Mutating a nanobody against an Smr domain-containing protein

The target was an Smr domain-containing protein from Gammaproteobacteria.

Target sequence: MNDNDIITYCKPGLQKKRFQKLKNGALKIHFEIDLHGKTLAEANDFLDMHIPSLLEKNCNCGLIIHGKGYNSGPGGPKLKSFVQSYLIEHKDTLGFHSASPKDGGTGALYVLFKKHKEEENEKSI

Starting nanobody, numbered sequentially along the chain: EVQLVESGGGVVQPGGSLRLSCVASRITVGISMMAWYRQTPGNQRDWLATIFSNGLEVYADSVKGRFTVSRDNAKNTVYLQMNSLRPEDTALYYCRDKSFDYWGQGTLVTVSS

Here is the predicted structure of the unmutated complex.
């Protein structure tokens, strides 16, 4: 995987128009995660810790900065591939696309997770 | 029901090696991010390694260079090869499907002189 490659994913069932808005940066950004400069171990821990908390708050659309290449830190090109794999294989991911130039271009991505509508009332008296 | 069954634990001398296996049923390990953790009494489970469906491997610093995660999709099995074992590696080792959040029951590894 090259640092200039566009990374893109659209899960079956995500509406084409909604994915197009994600791709163009037209969806409201609820969070920003900056992984550049982190090792793969640090990035893994960061995503494992923060994504569940964000999804509990229905902060389901965001920007993840992973960097472009060799000079982006110890996790360099591996961070981009790591983030792609992490998101593709996460059960709640609906789609992602490399960001527009204003938001970091191929060194970042927009991600959309599915919203969780919790039925906590089922556990109430 | 999903099951993850770890095996291959046992007693080994410092400097030795063990290979743990995690056999899955009712899920496909080849499409999940599969991981290994370990736990000592009174402590949280510590993440050790993850293998992704595309073959990318990531490791915690404490085990990098000594442990190797791998997968055999035909056998629906994930492995942890542990080399250069130390007494501090003594723990209960767990397999996890991180994509769907399933855990195995664990296999005990004891490293003692």
């Amino acid at each position: 995987m090259n640092d200039n490659d566009i990374i893109t994913y659209c899960k079956p069932g995500l509406q084409k128009k909604r994915f197009q808005k994600l791709k163009n940066g037209a969806l409201k950004i609820h969070f920003e995660i900056d992984l550049h400069g982190k090792t793969l171990a640090e990035a893994n821990d960061f995503l494992d810790m923060h994504i569940p908390s964000l999804l509990e708050k229905n902060c389901n659309c965001g920007l993840i900065i992973h960097g472009k290449g060799y000079n982006s830190g110890p996790g360099g090109p591996k961070l981009k591939s790591f983030v792609q794999s992490y998101l593709i294989e996460h059960k709640d991911t609906l789609g992602f696309h490399s960001a527009s130039p204003k938001d970091g271009g191929t060194g970042a991505l927009y991600v959309l997770f599915k919203k969780h509508k919790e039925e906590e009332n089922e556990k109430s008296i | 029901e999903v099951q993850l069954v770890e095996s291959g634990g046992g007693v080994v001398q410092p400097g030795g090696s063990l290979r743990l296996s995690c056999v899955a049923s009712r899920i496909t390990v080849g499409i999940s991010m599969m991981a290994w953790y370990r736990q000592t009494p009174g402590n949280q489970r510590d993440w050790l390694a993850t293998i992704f469906s595309n073959g990318l491997e990531v490791y915690a610093d404490s085990v990098k260079g000594r442990f190797t995660v791998s997968r055999d999709n035909a056998k629906n099995t994930v492995y942890l090869q542990m080399n250069s074992l130390r007494p501090e590696d003594t723990a209960l080792y767990y397999c996890r499907d991180k994509s769907f959040d399933y855990w195995g029951q664990g296999t005990l590894v004891t490293v003692s002189s």

All structures and effects below came from a prediction model rather than from measurement, and real binding may differ.

Lysine in place of Ser32, in the nanobody's CDR1: predicted binding improved over the starting design. Both side chains only grazed the target's Glu89, so no new contact explained the gain. A positive charge near that acidic residue may have helped without forming a salt bridge. This mutant became the baseline.

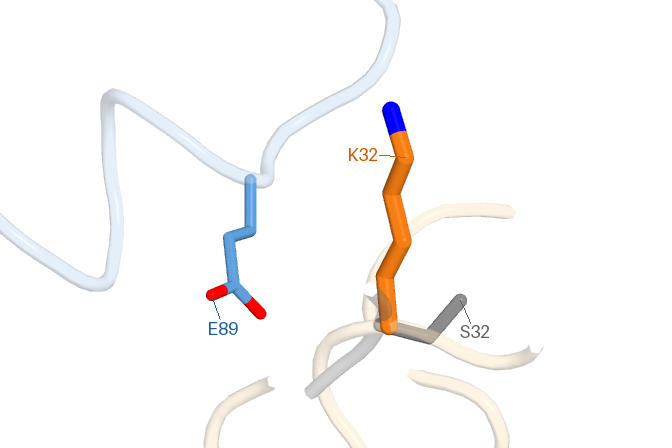
Lysine in place of Ser32 beside the target's Glu89, with the old side chain gray, the new one orange and target residues blue. Here and below, any dashes link polar atoms that lie close in one sampled model; only those that persist from model to model count as bonds in the text.

The predicted affinity of the mutant with glycine in place of Arg96, in CDR3, came out behind the baseline. The arginine had made no steady contact with the target, yet without it the model could not place the nanobody reliably. Its role was perhaps indirect, through its charge or by supporting the loop.

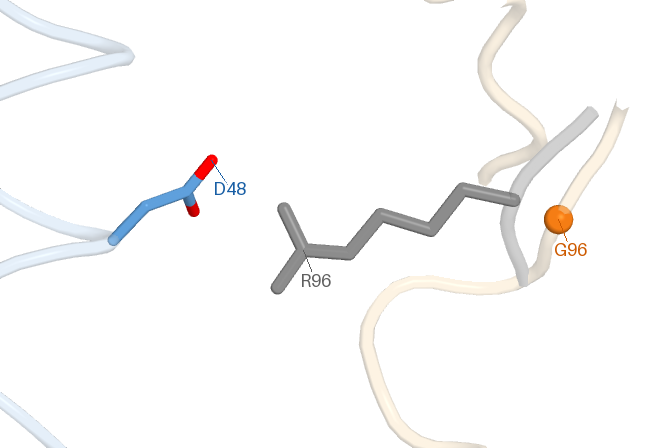
Glycine in place of Arg96, shown with the target's Asp48.

With proline in place of Arg96, modelled affinity fell far below the baseline, and the pose was again uncertain. Proline removes the same charge and also restricts the backbone, which might account for the larger drop. Arg96 stayed.

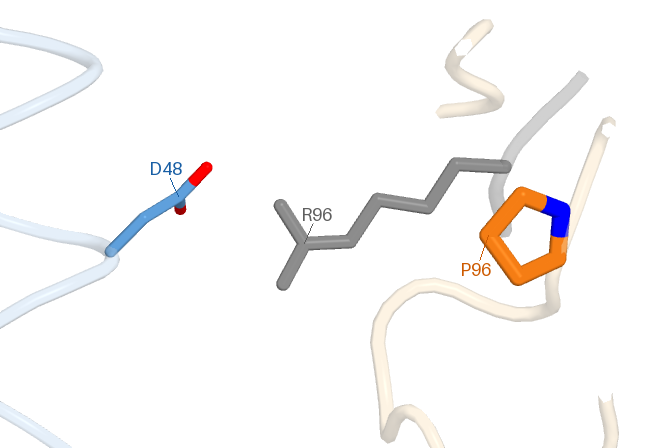
Proline in place of Arg96, shown with the target's Asp48.

As a result of arginine in place of Ser53, glutamine in place of Lys98 and threonine in place of Ser99, expected affinity decreased sharply. In the baseline, Ser53 in CDR2 hydrogen-bonded to the target's Glu89, and Ser99 in CDR3 to that residue's backbone. The nanobody's Lys98 hydrogen-bonded to the target's Asn44 and formed a salt bridge with Asp48, which neutral glutamine cannot do. The mutant had no dependable pose, and the blame could not be divided among its mutations.

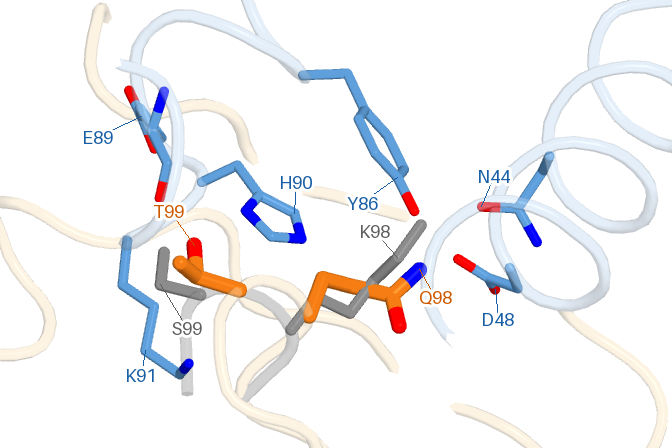
Glutamine in place of Lys98 and threonine in place of Ser99, overlaid on the baseline pose near the target's Asn44, Asp48 and Glu89.

Leucine in place of Phe52, in CDR2, was predicted to be strongly unfavorable for binding. The phenyl ring had rested against Phe82, Ser85, Tyr86 and Glu89 on a target helix, whereas the mutant found no convincing position. Leucine is also hydrophobic, so the ring's size and flat shape probably mattered.

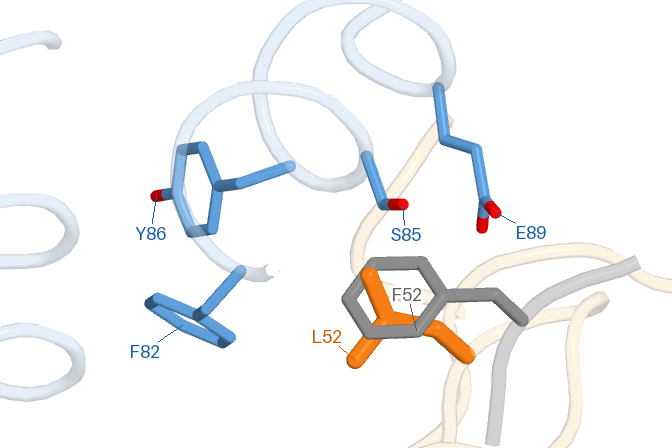
Leucine in place of Phe52, with the target's Phe82, Ser85, Tyr86 and Glu89.

Leucine in place of Phe52, methionine in place of Lys98 and aspartate in place of Ser99: computed binding deteriorated badly versus the baseline, with no trustworthy pose. Methionine could not keep the salt bridge to the target's Asp48, and aspartate added negative charge where the serine had met Glu89. Since the leucine alone had been very costly, this said little about the other mutations.

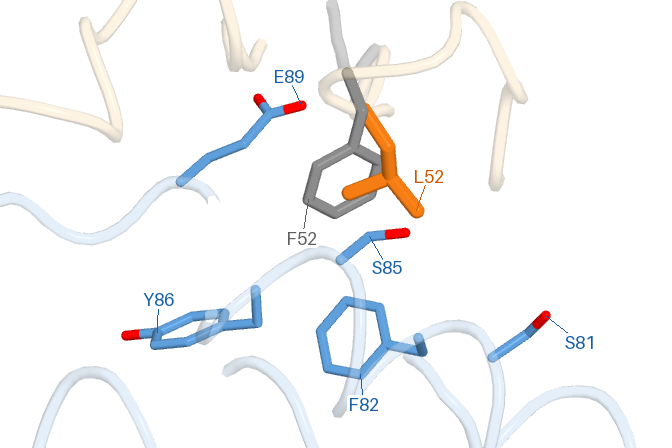
Leucine in place of Phe52, overlaid on the baseline pose near the target's Phe82, Ser85, Tyr86 and Glu89.

With glycine in place of Met33, phenylalanine in place of Leu56 and tyrosine in place of Lys98, predicted affinity came out behind the baseline. Gly33 in CDR1 kept the backbone hydrogen bond to the target's Glu89 but lost methionine's packing against Tyr86 and Glu89. Tyr98 leaned on those same target residues, giving up lysine's bonds to Asn44 and Asp48. In CDR2, Leu56 had brushed the target's Ser81 and Ser85, and Phe56 brushed only Ser85. The losses at positions 33 and 98 were plausible causes, though neither was isolated.

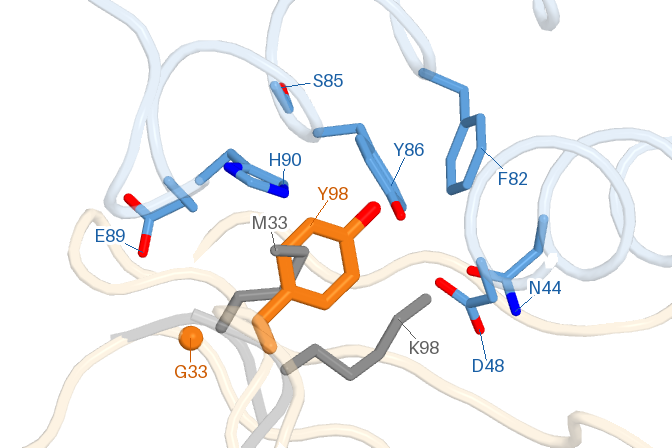
Tyrosine in place of Lys98 and glycine in place of Met33, with target residues including Asn44, Asp48, Tyr86 and Glu89.

For the mutant with methionine in place of Phe52, expected affinity fell relative to the baseline, though less than with leucine. Methionine still reached the target's Phe82, Tyr86 and Glu89, but not Ser85. A flexible chain could presumably cover much of this patch without matching the fit of a rigid ring.

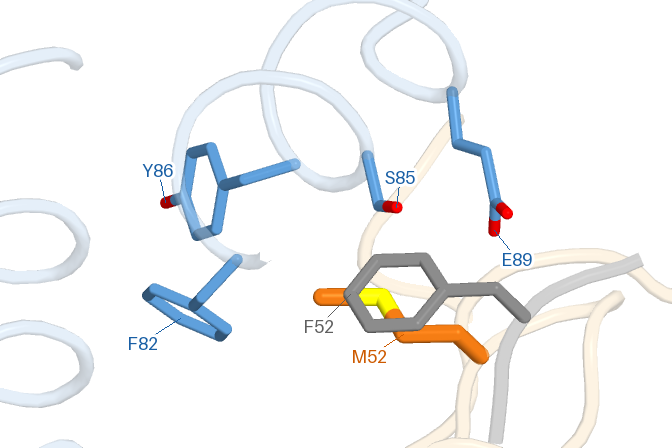
Methionine in place of Phe52, facing the target's Phe82, Ser85, Tyr86 and Glu89.

As a result of methionine in place of Ser53, modelled affinity decreased. The backbone hydrogen bond to the target's Glu89 survived, but the one from the serine hydroxyl gave way to simple packing. A greasy side chain was likely a poor partner for the carboxylate, and Ser53 was retained.

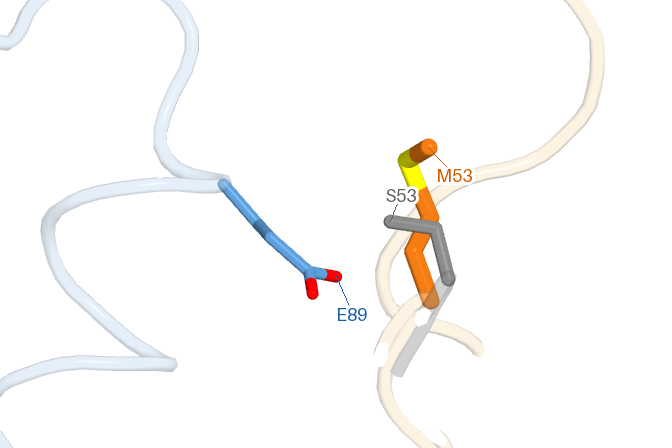
Methionine in place of Ser53, next to the target's Glu89.

Combining tyrosine in place of Phe52, arginine in place of Ser53 and asparagine in place of Arg96 was predicted to be very unfavorable, and left the pose unresolved. It added a hydroxyl to the ring lying against the target's Phe82 and Tyr86, put a bulky residue beside Glu89, and removed the nanobody's Arg96. All of these positions had already proved sensitive, so tyrosine itself could not be judged.

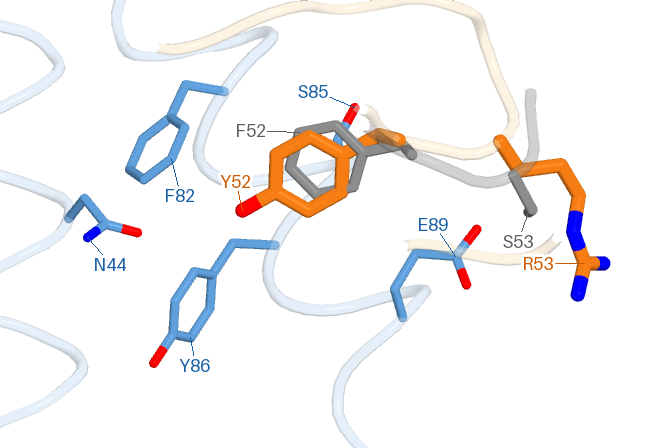
Tyrosine in place of Phe52 and arginine in place of Ser53, with target residues including Phe82, Tyr86 and Glu89.

Valine in place of Ser53, phenylalanine in place of Leu56 and phenylalanine in place of Arg96: predicted binding deteriorated steeply versus the baseline. The model settled on no clear arrangement, so the new contacts could not be read. Losing the hydroxyl that bonded to the target's Glu89, together with the nanobody's Arg96, could have been enough whatever Phe56 did.

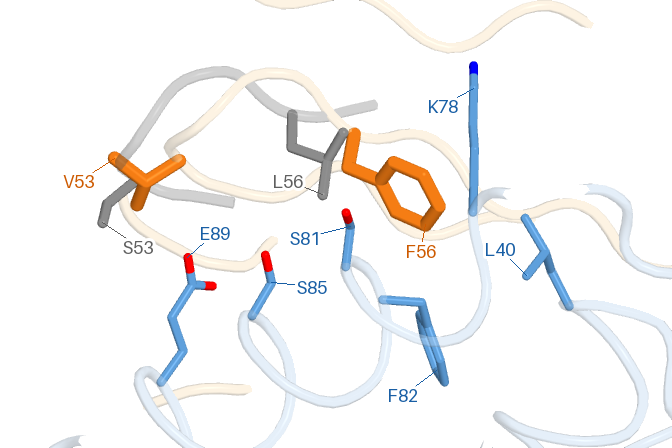
Phenylalanine in place of Leu56 and valine in place of Ser53, with target residues including Leu40, Phe82 and Glu89.

With phenylalanine in place of Leu56, threonine in place of Ser99 and tyrosine in place of Phe100, computed affinity came out ahead of the baseline. Where leucine had only skimmed the target's Ser81 and Ser85, Phe56 nestled against Leu40 and Phe82, a natural hydrophobic match. Thr99 kept the hydrogen bond to the backbone of the target's Glu89 and added contact with Lys91. Tyr100 in CDR3 lost phenylalanine's steady contact with that lysine. The extra packing may have driven the gain, but no mutation was tested alone. All three entered the baseline.

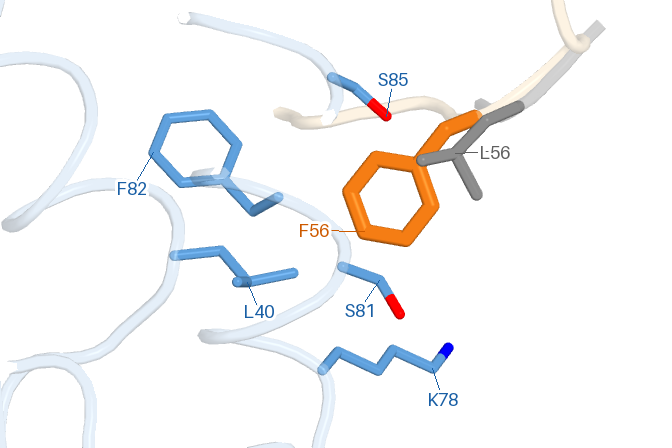
Phenylalanine in place of Leu56, with the target's Leu40, Lys78, Ser81, Phe82 and Ser85.

For the mutant with valine in place of Thr50, in CDR2, predicted affinity rose far above the baseline. Either residue made only glancing contact with the target's Asn44. The difference appeared at the nanobody's framework residue Trp47, which already lay against the target's Ala41 and Asn44 and now also packed against and hydrogen-bonded to Asp45. Exchanging a hydroxyl for a methyl group may have helped the nearby tryptophan settle. Val50 was carried forward.

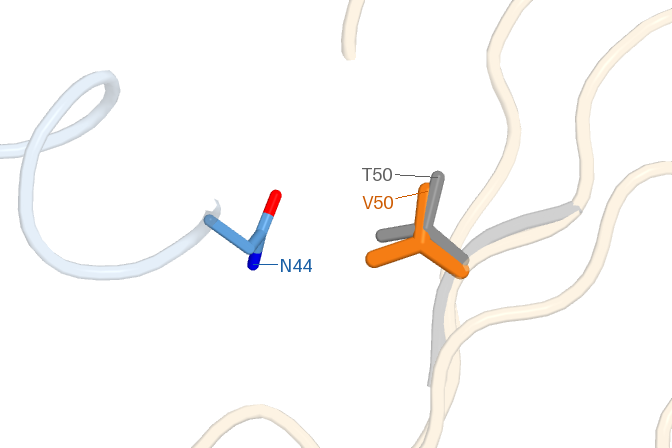
Valine in place of Thr50, near the target's Asn44.

As a result of histidine in place of Phe52, expected affinity decreased greatly. Histidine kept contact with the target's Phe82, Ser85 and Tyr86 and even hydrogen-bonded to Ser85, while the nanobody's Val58 picked up Ala41 on the target. However, position 52 no longer touched Glu89. A smaller, polar ring seemed ill suited to this largely aromatic patch, despite the added bond.

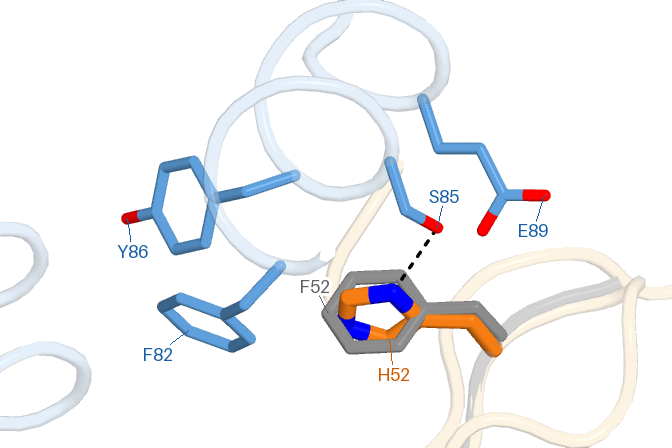
Histidine in place of Phe52, with the target's Phe82, Ser85, Tyr86 and Glu89.

Glutamate in place of Lys32 was strongly unfavorable for modelled binding. In this baseline the lysine lay against the target's Glu89, whereas glutamate hardly reached it, and the nanobody's Trp47 also lost its hydrogen bond to the target's Asp45. Repulsion between the glutamates would fit both this result and the earlier gain from lysine.

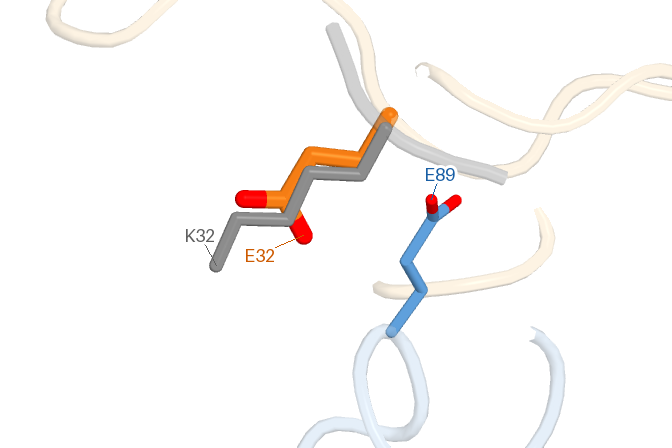
Glutamate in place of Lys32, beside the target's Glu89.

Lysine in place of Asn54, in CDR2: predicted binding held about steady versus the baseline. Asparagine's hydrogen bond to the target's Ser85 was traded for a faint contact with Glu89. Either that bond was worth little or the positive charge made up for it. The baseline kept Asn54.

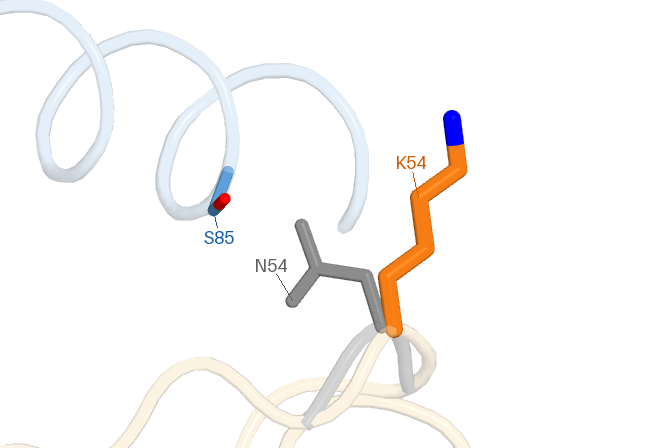
Lysine in place of Asn54, near the target's Ser85.

Methionine in place of Phe52, tried on the current baseline, came out behind in computed affinity. This time it touched the target's Phe82, Ser85, Tyr86 and Glu89, just as phenylalanine did. The contacts therefore did not explain the drop, which suggested that the quality of the ring's fit mattered more than merely reaching those residues.

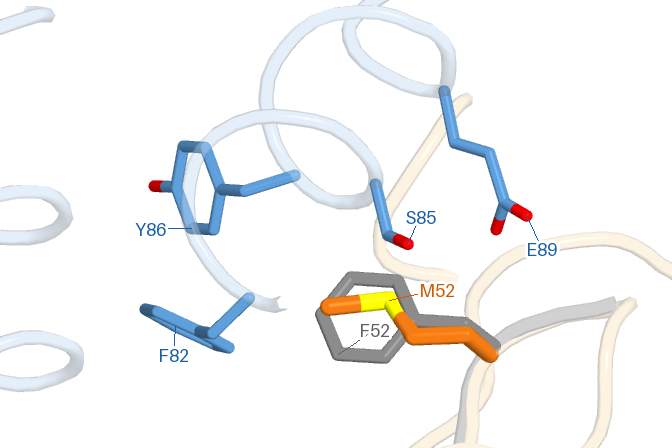
Methionine in place of Phe52, against the target's Phe82, Ser85, Tyr86 and Glu89.

The best design overall was the baseline carrying Lys32, Val50, Phe56, Thr99 and Tyr100. It was predicted to bind far better than the start, with a confidently modelled interface in which Phe56 also reached the target's Lys78 and Ser81, and Tyr100 did contact Lys91.

Its sequence: EVQLVESGGGVVQPGGSLRLSCVASRITVGIKMMAWYRQTPGNQRDWLAVIFSNGFEVYADSVKGRFTVSRDNAKNTVYLQMNSLRPEDTALYYCRDKTYDYWGQGTLVTVSS

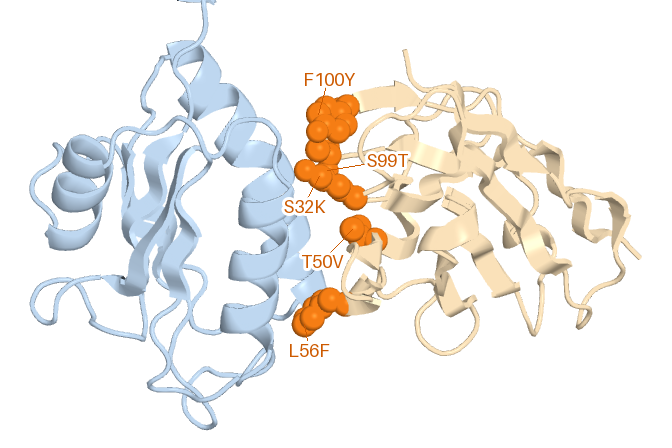
The whole final complex, with the target pale blue, the nanobody pale orange and the side chains that differ from the start as orange spheres.

For this target, the predictions favored hydrophobic cover over Leu40, Phe82 and Tyr86, supplied by the nanobody's Met33, Phe52, Phe56 and Val58, with phenylalanine preferred to leucine, methionine or histidine at 52. Around the target's Glu89, they favored a positive residue at nanobody position 32, small hydroxyl-bearing side chains at 53 and 99, and backbone hydrogen bonds from 33 and 53. Toward the target's Asn44, Asp45 and Asp48, the preferred arrangement was the nanobody's Trp47 with nonpolar Val50 nearby, plus Lys98 for the salt bridge, although that lysine was only ever replaced alongside other mutations. Nanobody position 54 tolerated lysine. The changes to avoid, according to the model, were a negative charge at 32, loss of the phenyl ring at 52, a greasy residue at 53, and replacement of Arg96, which mattered despite having no steady contact with the target.